# Side-chain requirements of an antibody interface with a DUF1858 protein

The target, a DUF1858 domain-containing protein from Chloroflexota, had the sequence: MKDEIVAHSLPTSDMTVAEVLEYWPETVSVFQDFKTACVGCVMAPFDTMSDVARIYQLELSEIIEALHRAVKMADQDGGPATD

The starting antibody Fv was: VH: EVQLQESGPSLVKPSQTLSLTCSVTGDSITSGIWSWIRKFPGNKLEYMGYISSTGSKYYHPSLKSRISITRDTSKNQYYLQLNSVTTEDTATYYCARSPNAYWGQGTSVTVSS VL: DIVLTQSPATLSVTPGDSVSLSCRASQSIGQRLHWYQQKSHESPRLLIKYADERLSGIPSRFSGSGSGTDFTLSINSVETEDFGMYFCQQTLELPATFGGGTKLEIK

In silico complex, binder last:
Amino acid sequence: MKDEIVAHSLPTSDMTVAEVLEYWPETVSVFQDFKTACVGCVMAPFDTMSDVARIYQLELSEIIEALHRAVKMADQDGGPATD
Amino acid sequence: EVQLQESGPSLVKPSQTLSLTCSVTGDSITSGIWSWIRKFPGNKLEYMGYISSTGSKYYHPSLKSRISITRDTSKNQYYLQLNSVTTEDTATYYCARSPNAYWGQGTSVTVSS
Amino acid sequence: DIVLTQSPATLSVTPGDSVSLSCRASQSIGQRLHWYQQKSHESPRLLIKYADERLSGIPSRFSGSGSGTDFTLSINSVETEDFGMYFCQQTLELPATFGGGTKLEIK
Repeated sequence: MKDEIVAHSLPTSDMTVAEVLEYWPETVSVFQDFKTACVGCVMAPFDTMSDVARIYQLELSEIIEALHRAVKMADQDGGPATD
Repeated sequence: EVQLQESGPSLVKPSQTLSLTCSVTGDSITSGIWSWIRKFPGNKLEYMGYISSTGSKYYHPSLKSRISITRDTSKNQYYLQLNSVTTEDTATYYCARSPNAYWGQGTSVTVSS
Repeated sequence: DIVLTQSPATLSVTPGDSVSLSCRASQSIGQRLHWYQQKSHESPRLLIKYADERLSGIPSRFSGSGSGTDFTLSINSVETEDFGMYFCQQTLELPATFGGGTKLEIK
């Protein structure tokens, strides 16, 4: 994992929307997809991932997995699948 | 177990710069959003701004020309600098971790000749 | 800026009374409304987050309700330790503004 240099290797449920986007700008597409699918939904900067899931009745695990996929896809520069 | 503690002068003269330190223990300031909030005489609270986990900053528009929020990650401290103060800046200043319920005890600052 | 208007400014009650404190937002904020208590010489204490979610350790006599622009903090059977200032705060957008407060005092 490239995270040995970074204090946060992957998005966690207690991180805010603002923090996730700052650490991993590539996750913007995950939030945009959510906004497109949920008319009138807003992601406020101080909301945590857990808060977003609770407020909009979403599965937290699905949000976290989507964020992790976006981070991992961005990290695959140079050979993502050796198997 | 995050703890925040404000420190700095309790008296500042008009036109000078107010400088405060927030010392953080129990978590790293490279995780979370670290805010300054002040309470005026008369119990009015004002959200002043923050420094984020990566060092990005937000400032209240009314303060933008006079405020600076900075940090030193090696000391786990973040700072408020407010330039050109007037008596209207007399307040109790709090550091706080957003969105969580962690606040410092507050430090009272009077701006007076 | 989103303006939060709290009413009443002062609420005088006898211990055992039940009370409601109002916070009204100048535009819809969904559920991004939080309630704080502040006693003399203390830091604010978060009671309710996201309109109705009581934090761990907060007595069950405190409850929050509302969505959009109109929010209420209810205290069922006020106790002597409940007297002090109550503030609402919105976090939908920056600056994360506070209401003007309601002082809960003994009659």

Antibody residues carry the prefix H: (heavy) or L: (light), target residues carry none, and numbering is sequential along each chain. All structures and effects on binding came from computation rather than experiment.

The site centred on Phe46, a loop residue surrounded by H:Ile33, H:Tyr47, H:Tyr50, H:Ser98, H:Pro99, L:Thr91 and L:Leu94. On one side, the heavy chain met the helix bearing Glu19, Glu22 and Tyr23. On the other, the light chain engaged Val42, Asp47 and the helical residues Asp51, Arg54, Ile55 and Tyr56. Each variant was built on and compared with the reference, the best design up to that point.

## 1. H:p.Ser31Thr

The CDR-H1 swap H:p.Ser31Thr was predicted to be neutral. Serine had only grazed Glu19, and threonine found no stable partner. Elsewhere, H:Thr73 gained packing and a hydrogen bond with Glu4, to no evident advantage. The starting design remained the reference.

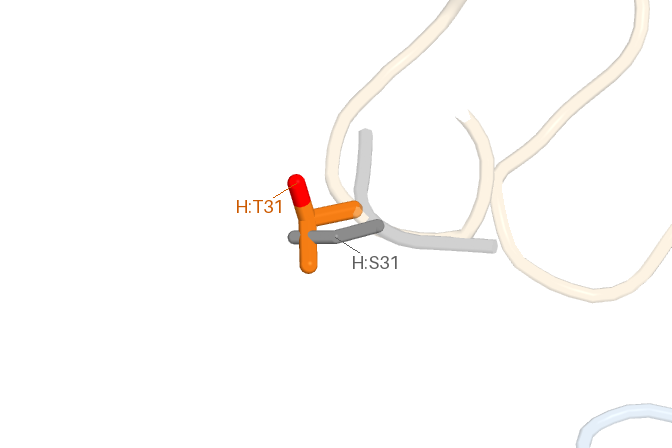
H:p.Ser31Thr is shown with the old binder superposed on the new pose, old side chain gray and new orange, with no target residue (blue elsewhere) near enough to draw. The close-ups each come from a single predicted structure, whose polar contacts are dashed; the text counts only contacts that most of the models share.

## 2. H:p.Ser53Pro

In CDR-H2, H:p.Ser53Pro left predicted binding essentially unchanged and was not kept. Proline packed against Glu19 and Tyr23, whereas serine had merely brushed Glu19. However, H:Ile33 lost its contact with Thr16, which may have offset the gain.

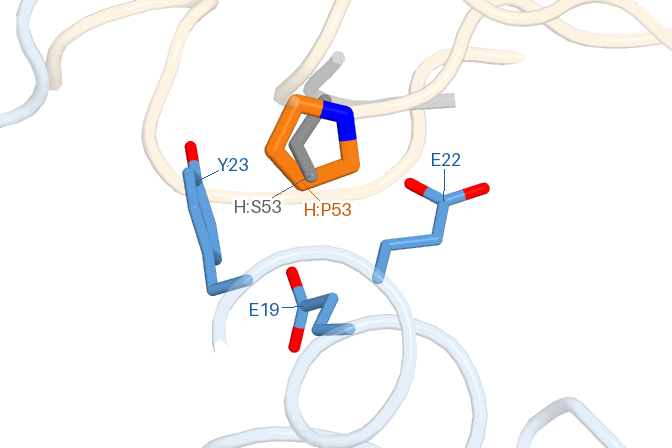
H:p.Ser53Pro is shown with target Glu19, Glu22 and Tyr23.

## 3. H:p.Ser53Arg

H:p.Ser53Arg gave a better predicted binder, which became the reference. Serine's marginal contact gave way to packing against Met15 and Glu19. A positive charge suits this acidic surface, but no salt bridge was modelled, so the benefit may have come from the reach of arginine's long side chain.

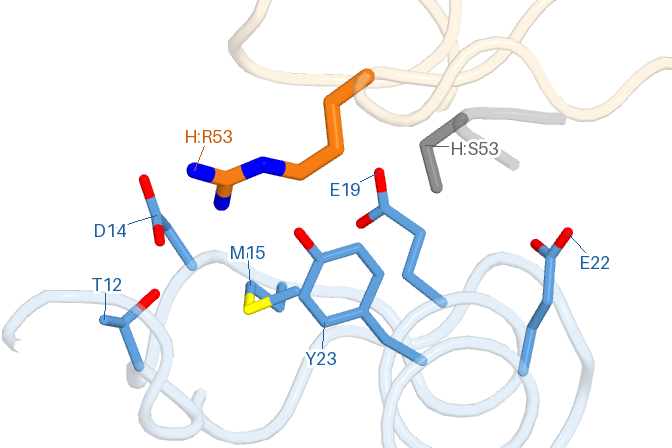
H:p.Ser53Arg is shown with target Thr12, Asp14, Met15, Glu19, Glu22 and Tyr23.

## 4. H:p.Ser31Trp

H:p.Ser31Trp was predicted to be deleterious and was set aside. The serine had no persistent target contact to lose, and the variant could not be placed reliably on the target. The bulky indole may have been hard to accommodate with the neighbouring loops as they then stood.

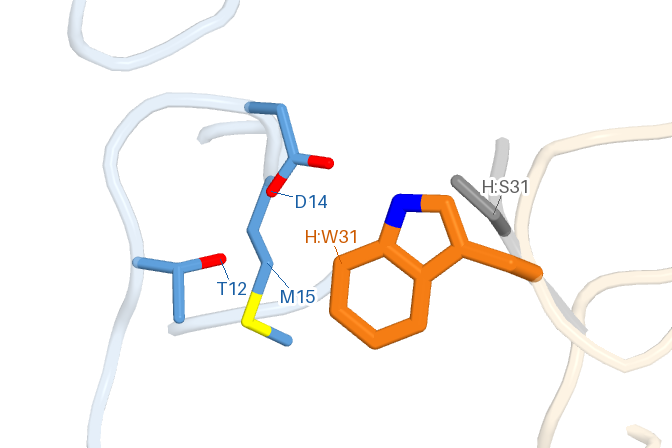
H:p.Ser31Trp is superposed on the earlier pose, beside target Thr12, Asp14 and Met15.

## 5. L:p.Arg32Leu/p.Tyr50Asn/p.Leu94Phe/p.Ala96Pro

By the model, L:p.Arg32Leu/p.Tyr50Asn/p.Leu94Phe/p.Ala96Pro was far less likely to bind, and it was discarded. In the reference, L:Arg32 formed a salt bridge with Asp47 and hydrogen bonds to Tyr56 and the Val42 backbone, while L:Tyr50 hydrogen-bonded to Asp47 and Asp51. L:Leu94 lay against Pro45 and Phe46, and L:Ala96 just reached Phe46.

Leucine's side chain cannot hydrogen-bond, and asparagine is much shorter than tyrosine, so the aspartates plausibly lost their partners. No dependable complex emerged, however, and no swap could be singled out.

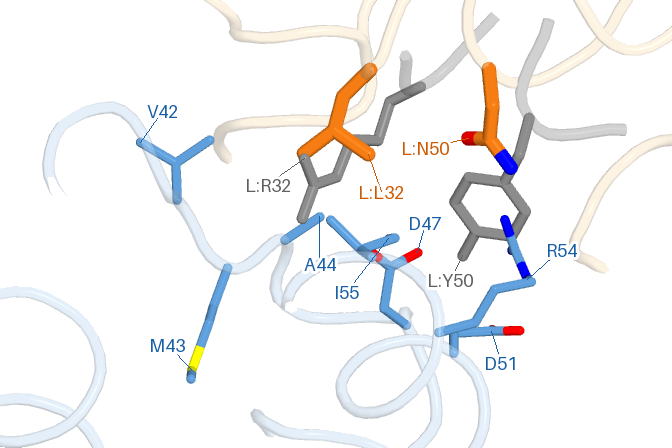
L:p.Arg32Leu/p.Tyr50Asn is shown with target residues including Val42, Asp47, Asp51 and Ile55.

## 6. H:p.Ile33Val/p.Thr54Met/p.Ser56Tyr with L:p.Tyr50Val

Combining H:p.Ile33Val/p.Thr54Met/p.Ser56Tyr with L:p.Tyr50Val produced a much poorer predicted binder, and the reference stood. Previously, H:Ile33 had contacted Phe46, H:Thr54 had rested on Tyr23, and H:Ser56 had hydrogen-bonded to Glu22. The new arrangement was uncertain, but valine lacks the hydroxyl that L:Tyr50 had offered Asp47 and Asp51, one possible cause among several.

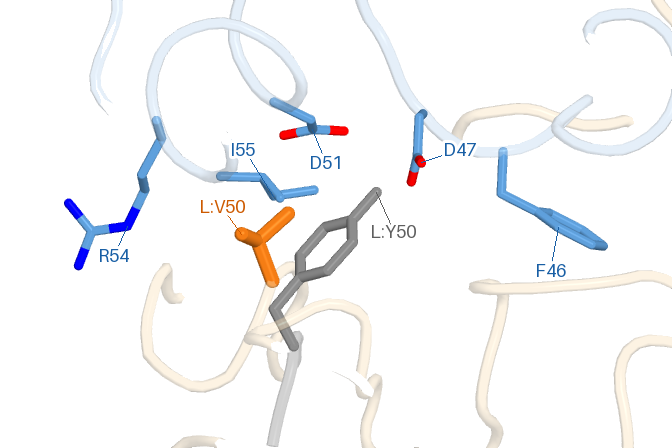
L:p.Tyr50Val is shown with target Phe46, Asp47, Asp51, Arg54 and Ile55.

## 7. H:p.Ser31Trp with L:p.Ala96Pro

Together, H:p.Ser31Trp and L:p.Ala96Pro were predicted to be strongly deleterious and were not adopted. Neither original residue had made much contact, and the variant's position was unresolved. The decline exceeded that for tryptophan alone, suggesting that proline, which restricts the backbone, added a cost in this background.

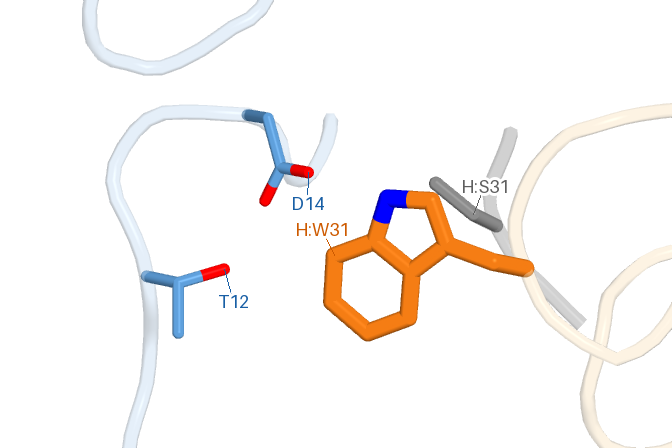
H:p.Ser31Trp is overlaid on the earlier pose, beside target Thr12 and Asp14.

## 8. L:p.Thr91Ile/p.Leu94Phe

The CDR-L3 variant L:p.Thr91Ile/p.Leu94Phe was a far poorer predicted binder and was dropped. Both original residues had packed against Phe46, with L:Leu94 also covering Pro45. Enlarging both may have crowded the pocket around the target's ring, although there was no trustworthy structure to confirm this.

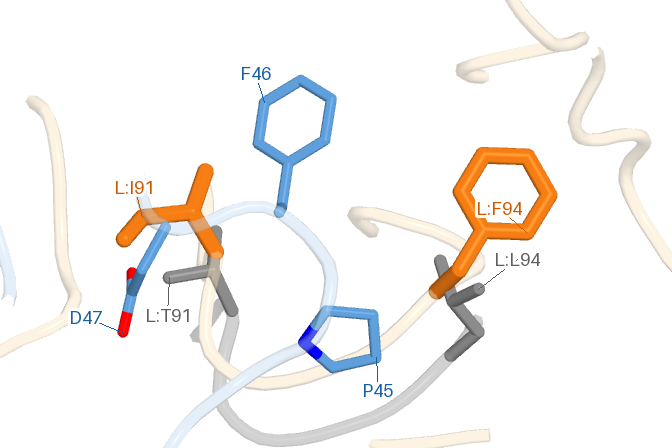
L:p.Thr91Ile/p.Leu94Phe is shown with target Pro45, Phe46 and Asp47.

## 9. L:p.Glu53Gln

The prediction for L:p.Glu53Gln, in CDR-L2, was neutral, so glutamate was retained. Glutamine preserved the packing against Arg54 and replaced the salt bridge with a hydrogen bond, while H:Arg53 gained contact with Tyr23. An uncharged polar partner therefore seemed sufficient for Arg54.

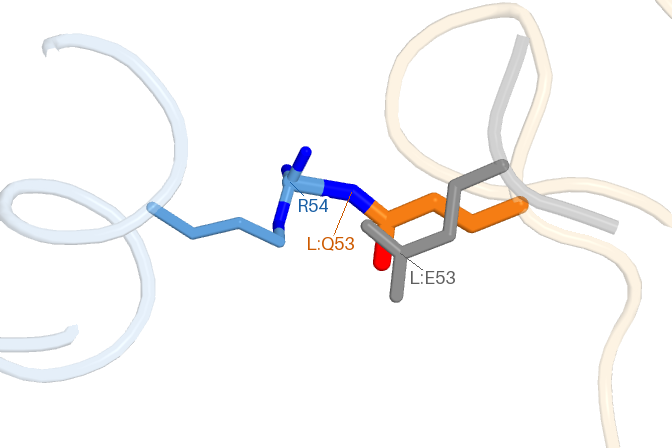
L:p.Glu53Gln is shown with target Arg54.

## 10. H:p.Tyr50Leu with L:p.Thr91Val

With H:p.Tyr50Leu and L:p.Thr91Val, the antibody was much less likely to bind according to the model, and neither swap was kept. Both positions had lined the Phe46 pocket, and the variant had no well-defined binding mode. Loss of the aromatic ring or of the threonine hydroxyl could have been responsible, suggesting that hydrophobicity alone did not satisfy this pocket.

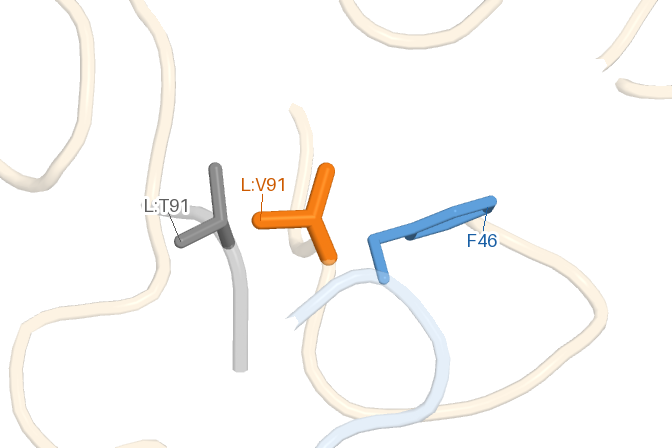
L:p.Thr91Val is shown with target Phe46.

## 11. H:p.Ile33Glu/p.Thr54His/p.Pro99Ala with L:p.Thr91Ile

H:p.Ile33Glu/p.Thr54His/p.Pro99Ala with L:p.Thr91Ile was predicted to be highly deleterious, leaving the reference unchanged. H:Ile33, H:Pro99 and L:Thr91 had all enclosed Phe46, while H:Thr54 had met Tyr23. New contacts could not be assigned with confidence. A glutamate beside an aromatic ring and near Glu19 was probably unfavourable, but its effect was not separated from the others.

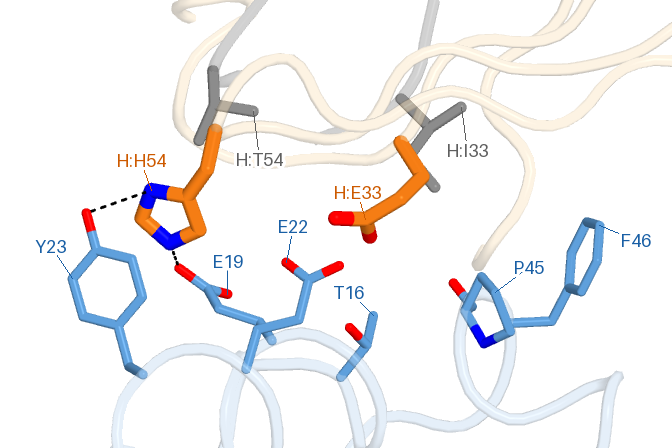
H:p.Ile33Glu/p.Thr54His is shown with target Thr16, Glu19, Glu22, Tyr23, Pro45 and Phe46.

## 12. H:p.Ser52Leu/p.Thr54Ala with L:p.Arg32His/p.Ala96Pro

H:p.Ser52Leu/p.Thr54Ala with L:p.Arg32His/p.Ala96Pro gave a far better predicted binder, and all four swaps entered the reference. H:Leu52 packed against Ala18 and Glu22, where serine had scarcely reached the glutamate. H:Ala54 exchanged threonine's Tyr23 contact for Lys2 and Glu22, and both it and H:Gly55 formed backbone hydrogen bonds to Glu22. The smaller side chain may have let the loop approach the carboxylate.

L:His32 hydrogen-bonded to Asp47, replacing arginine's salt bridge and wider network. L:Pro96 packed against Phe46, which alanine had only skimmed, while H:Pro99, L:Thr91 and L:Leu94 lost their packing on that ring. No swap could be credited individually. Because the same proline had appeared in variants 5 and 7, its effect probably depended on the accompanying residues.

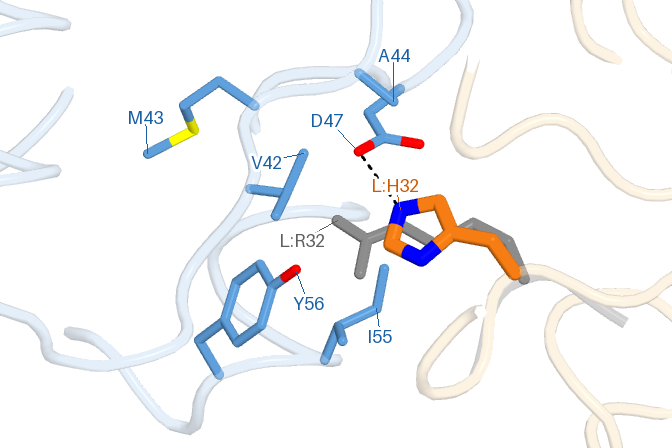
L:p.Arg32His is shown with target Val42, Met43, Ala44, Asp47, Ile55 and Tyr56.

## 13. H:p.Ser31Trp with L:p.Thr91Asn

The pairing of H:p.Ser31Trp and L:p.Thr91Asn was predicted to be beneficial and was carried forward. Where serine had lightly touched Glu19, tryptophan lay against His8, Met15, Glu19, Tyr23 and Trp24 and hydrogen-bonded to His8. An indole suits such a patch, offering a broad nonpolar face and a hydrogen-bond donor. Given variants 4 and 7, the swaps of variant 12 had presumably made this fit possible.

L:Asn91 packed against Phe46, where threonine had made only glancing contact with Ala44 and Phe46. L:Leu94 regained its packing on the ring, whereas H:Ser98 lost its own.

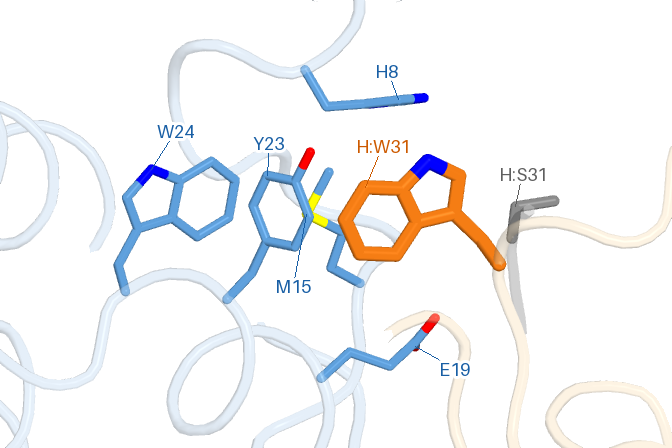
H:p.Ser31Trp is shown with target His8, Met15, Glu19, Tyr23 and Trp24.

## 14. H:p.Leu52Phe/p.Gly55Leu

H:p.Leu52Phe/p.Gly55Leu made binding far less likely in the model and was rejected. H:Leu52 had fitted against Ala18 and Glu22, and H:Gly55 had made a backbone hydrogen bond to Glu22. The variant found no convincing placement. Phenylalanine may have been too bulky, or leucine may have disfavoured a turn that glycine allowed.

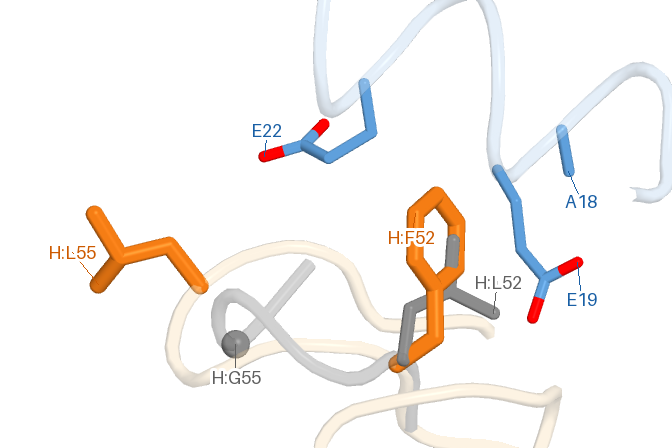
H:p.Leu52Phe/p.Gly55Leu is shown with target Ala18, Glu19 and Glu22.

## 15. L:p.Ala51Val/p.Asn91Thr

L:p.Ala51Val/p.Asn91Thr was predicted to be neutral and did not displace the reference. Neither L:Ala51 nor L:Val51 engaged the target consistently. Restoring L:Thr91 loosened that position's contact with Phe46, while H:Ser98 returned to the ring. H:Trp31 lost its hydrogen bond to His8, and L:Glu53 came near the similarly charged Asp51. The tolerated reversion suggested that variant 13 owed its gain mainly to tryptophan packing.

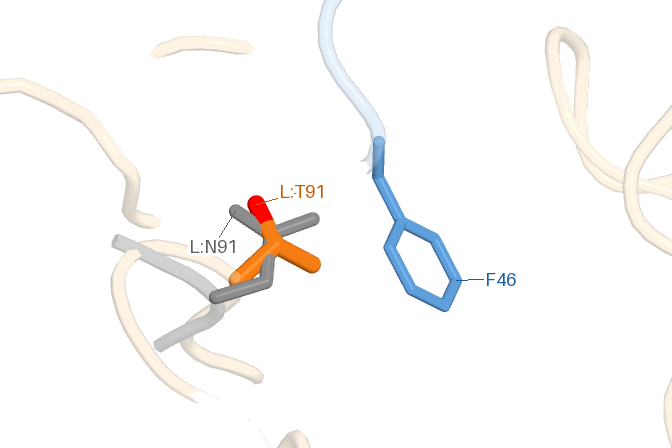
L:p.Asn91Thr is shown with target Phe46.

## The resulting design and the target's preferences

Variant 13 was the best design overall and a far better predicted binder than the start, with a confidently modelled interface. It carried H:p.Ser31Trp/p.Ser52Leu/p.Ser53Arg/p.Thr54Ala and L:p.Arg32His/p.Thr91Asn/p.Ala96Pro.

Its sequence was: VH: EVQLQESGPSLVKPSQTLSLTCSVTGDSITWGIWSWIRKFPGNKLEYMGYILRAGSKYYHPSLKSRISITRDTSKNQYYLQLNSVTTEDTATYYCARSPNAYWGQGTSVTVSS VL: DIVLTQSPATLSVTPGDSVSLSCRASQSIGQHLHWYQQKSHESPRLLIKYADERLSGIPSRFSGSGSGTDFTLSINSVETEDFGMYFCQQNLELPPTFGGGTKLEIK

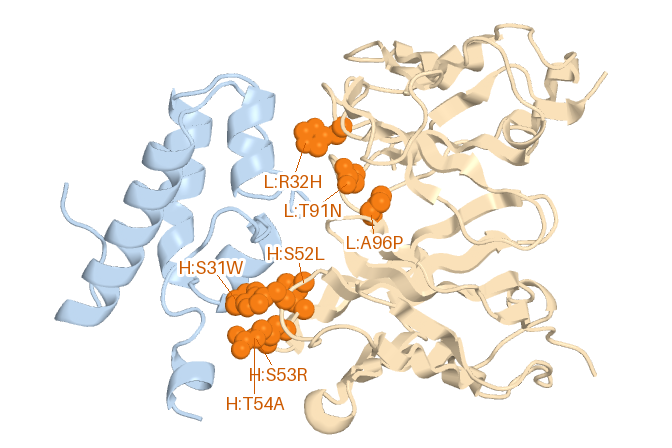
The final complex is shown with the target pale blue, the binder pale orange and the side chains that differ from the start as orange spheres.

The predictions favoured a close-fitting, largely aromatic and aliphatic pocket for Phe46, formed by H:Ile33, H:Tyr47, H:Tyr50, L:Leu94 and L:Pro96, with a small polar residue at L:91. Asp47 and Asp51 were served by hydrogen-bond donors: L:Tyr50 for both and L:His32 for Asp47. Arg54 accepted either glutamate or glutamine at L:53.

Along the Glu19 to Tyr23 helix, the predictions favoured arginine at H:53 and a loop combining leucine at H:52 with small residues at H:54 to H:56, whose backbone could hydrogen-bond to Glu22. Tryptophan at H:31 extended the interface to His8 and Trp24, but was favoured only after the joint changes at H:52, H:54, L:32 and L:96.

The changes to avoid were inferred mostly from combined swaps, so their individual costs remained uncertain. The predictions disfavoured variants that replaced H:Tyr50 or L:Tyr50, added bulk at H:52 and H:55 together, or lined the Phe46 pocket with a negative charge at H:33, a hydrophobic residue at L:91 or phenylalanine at L:94.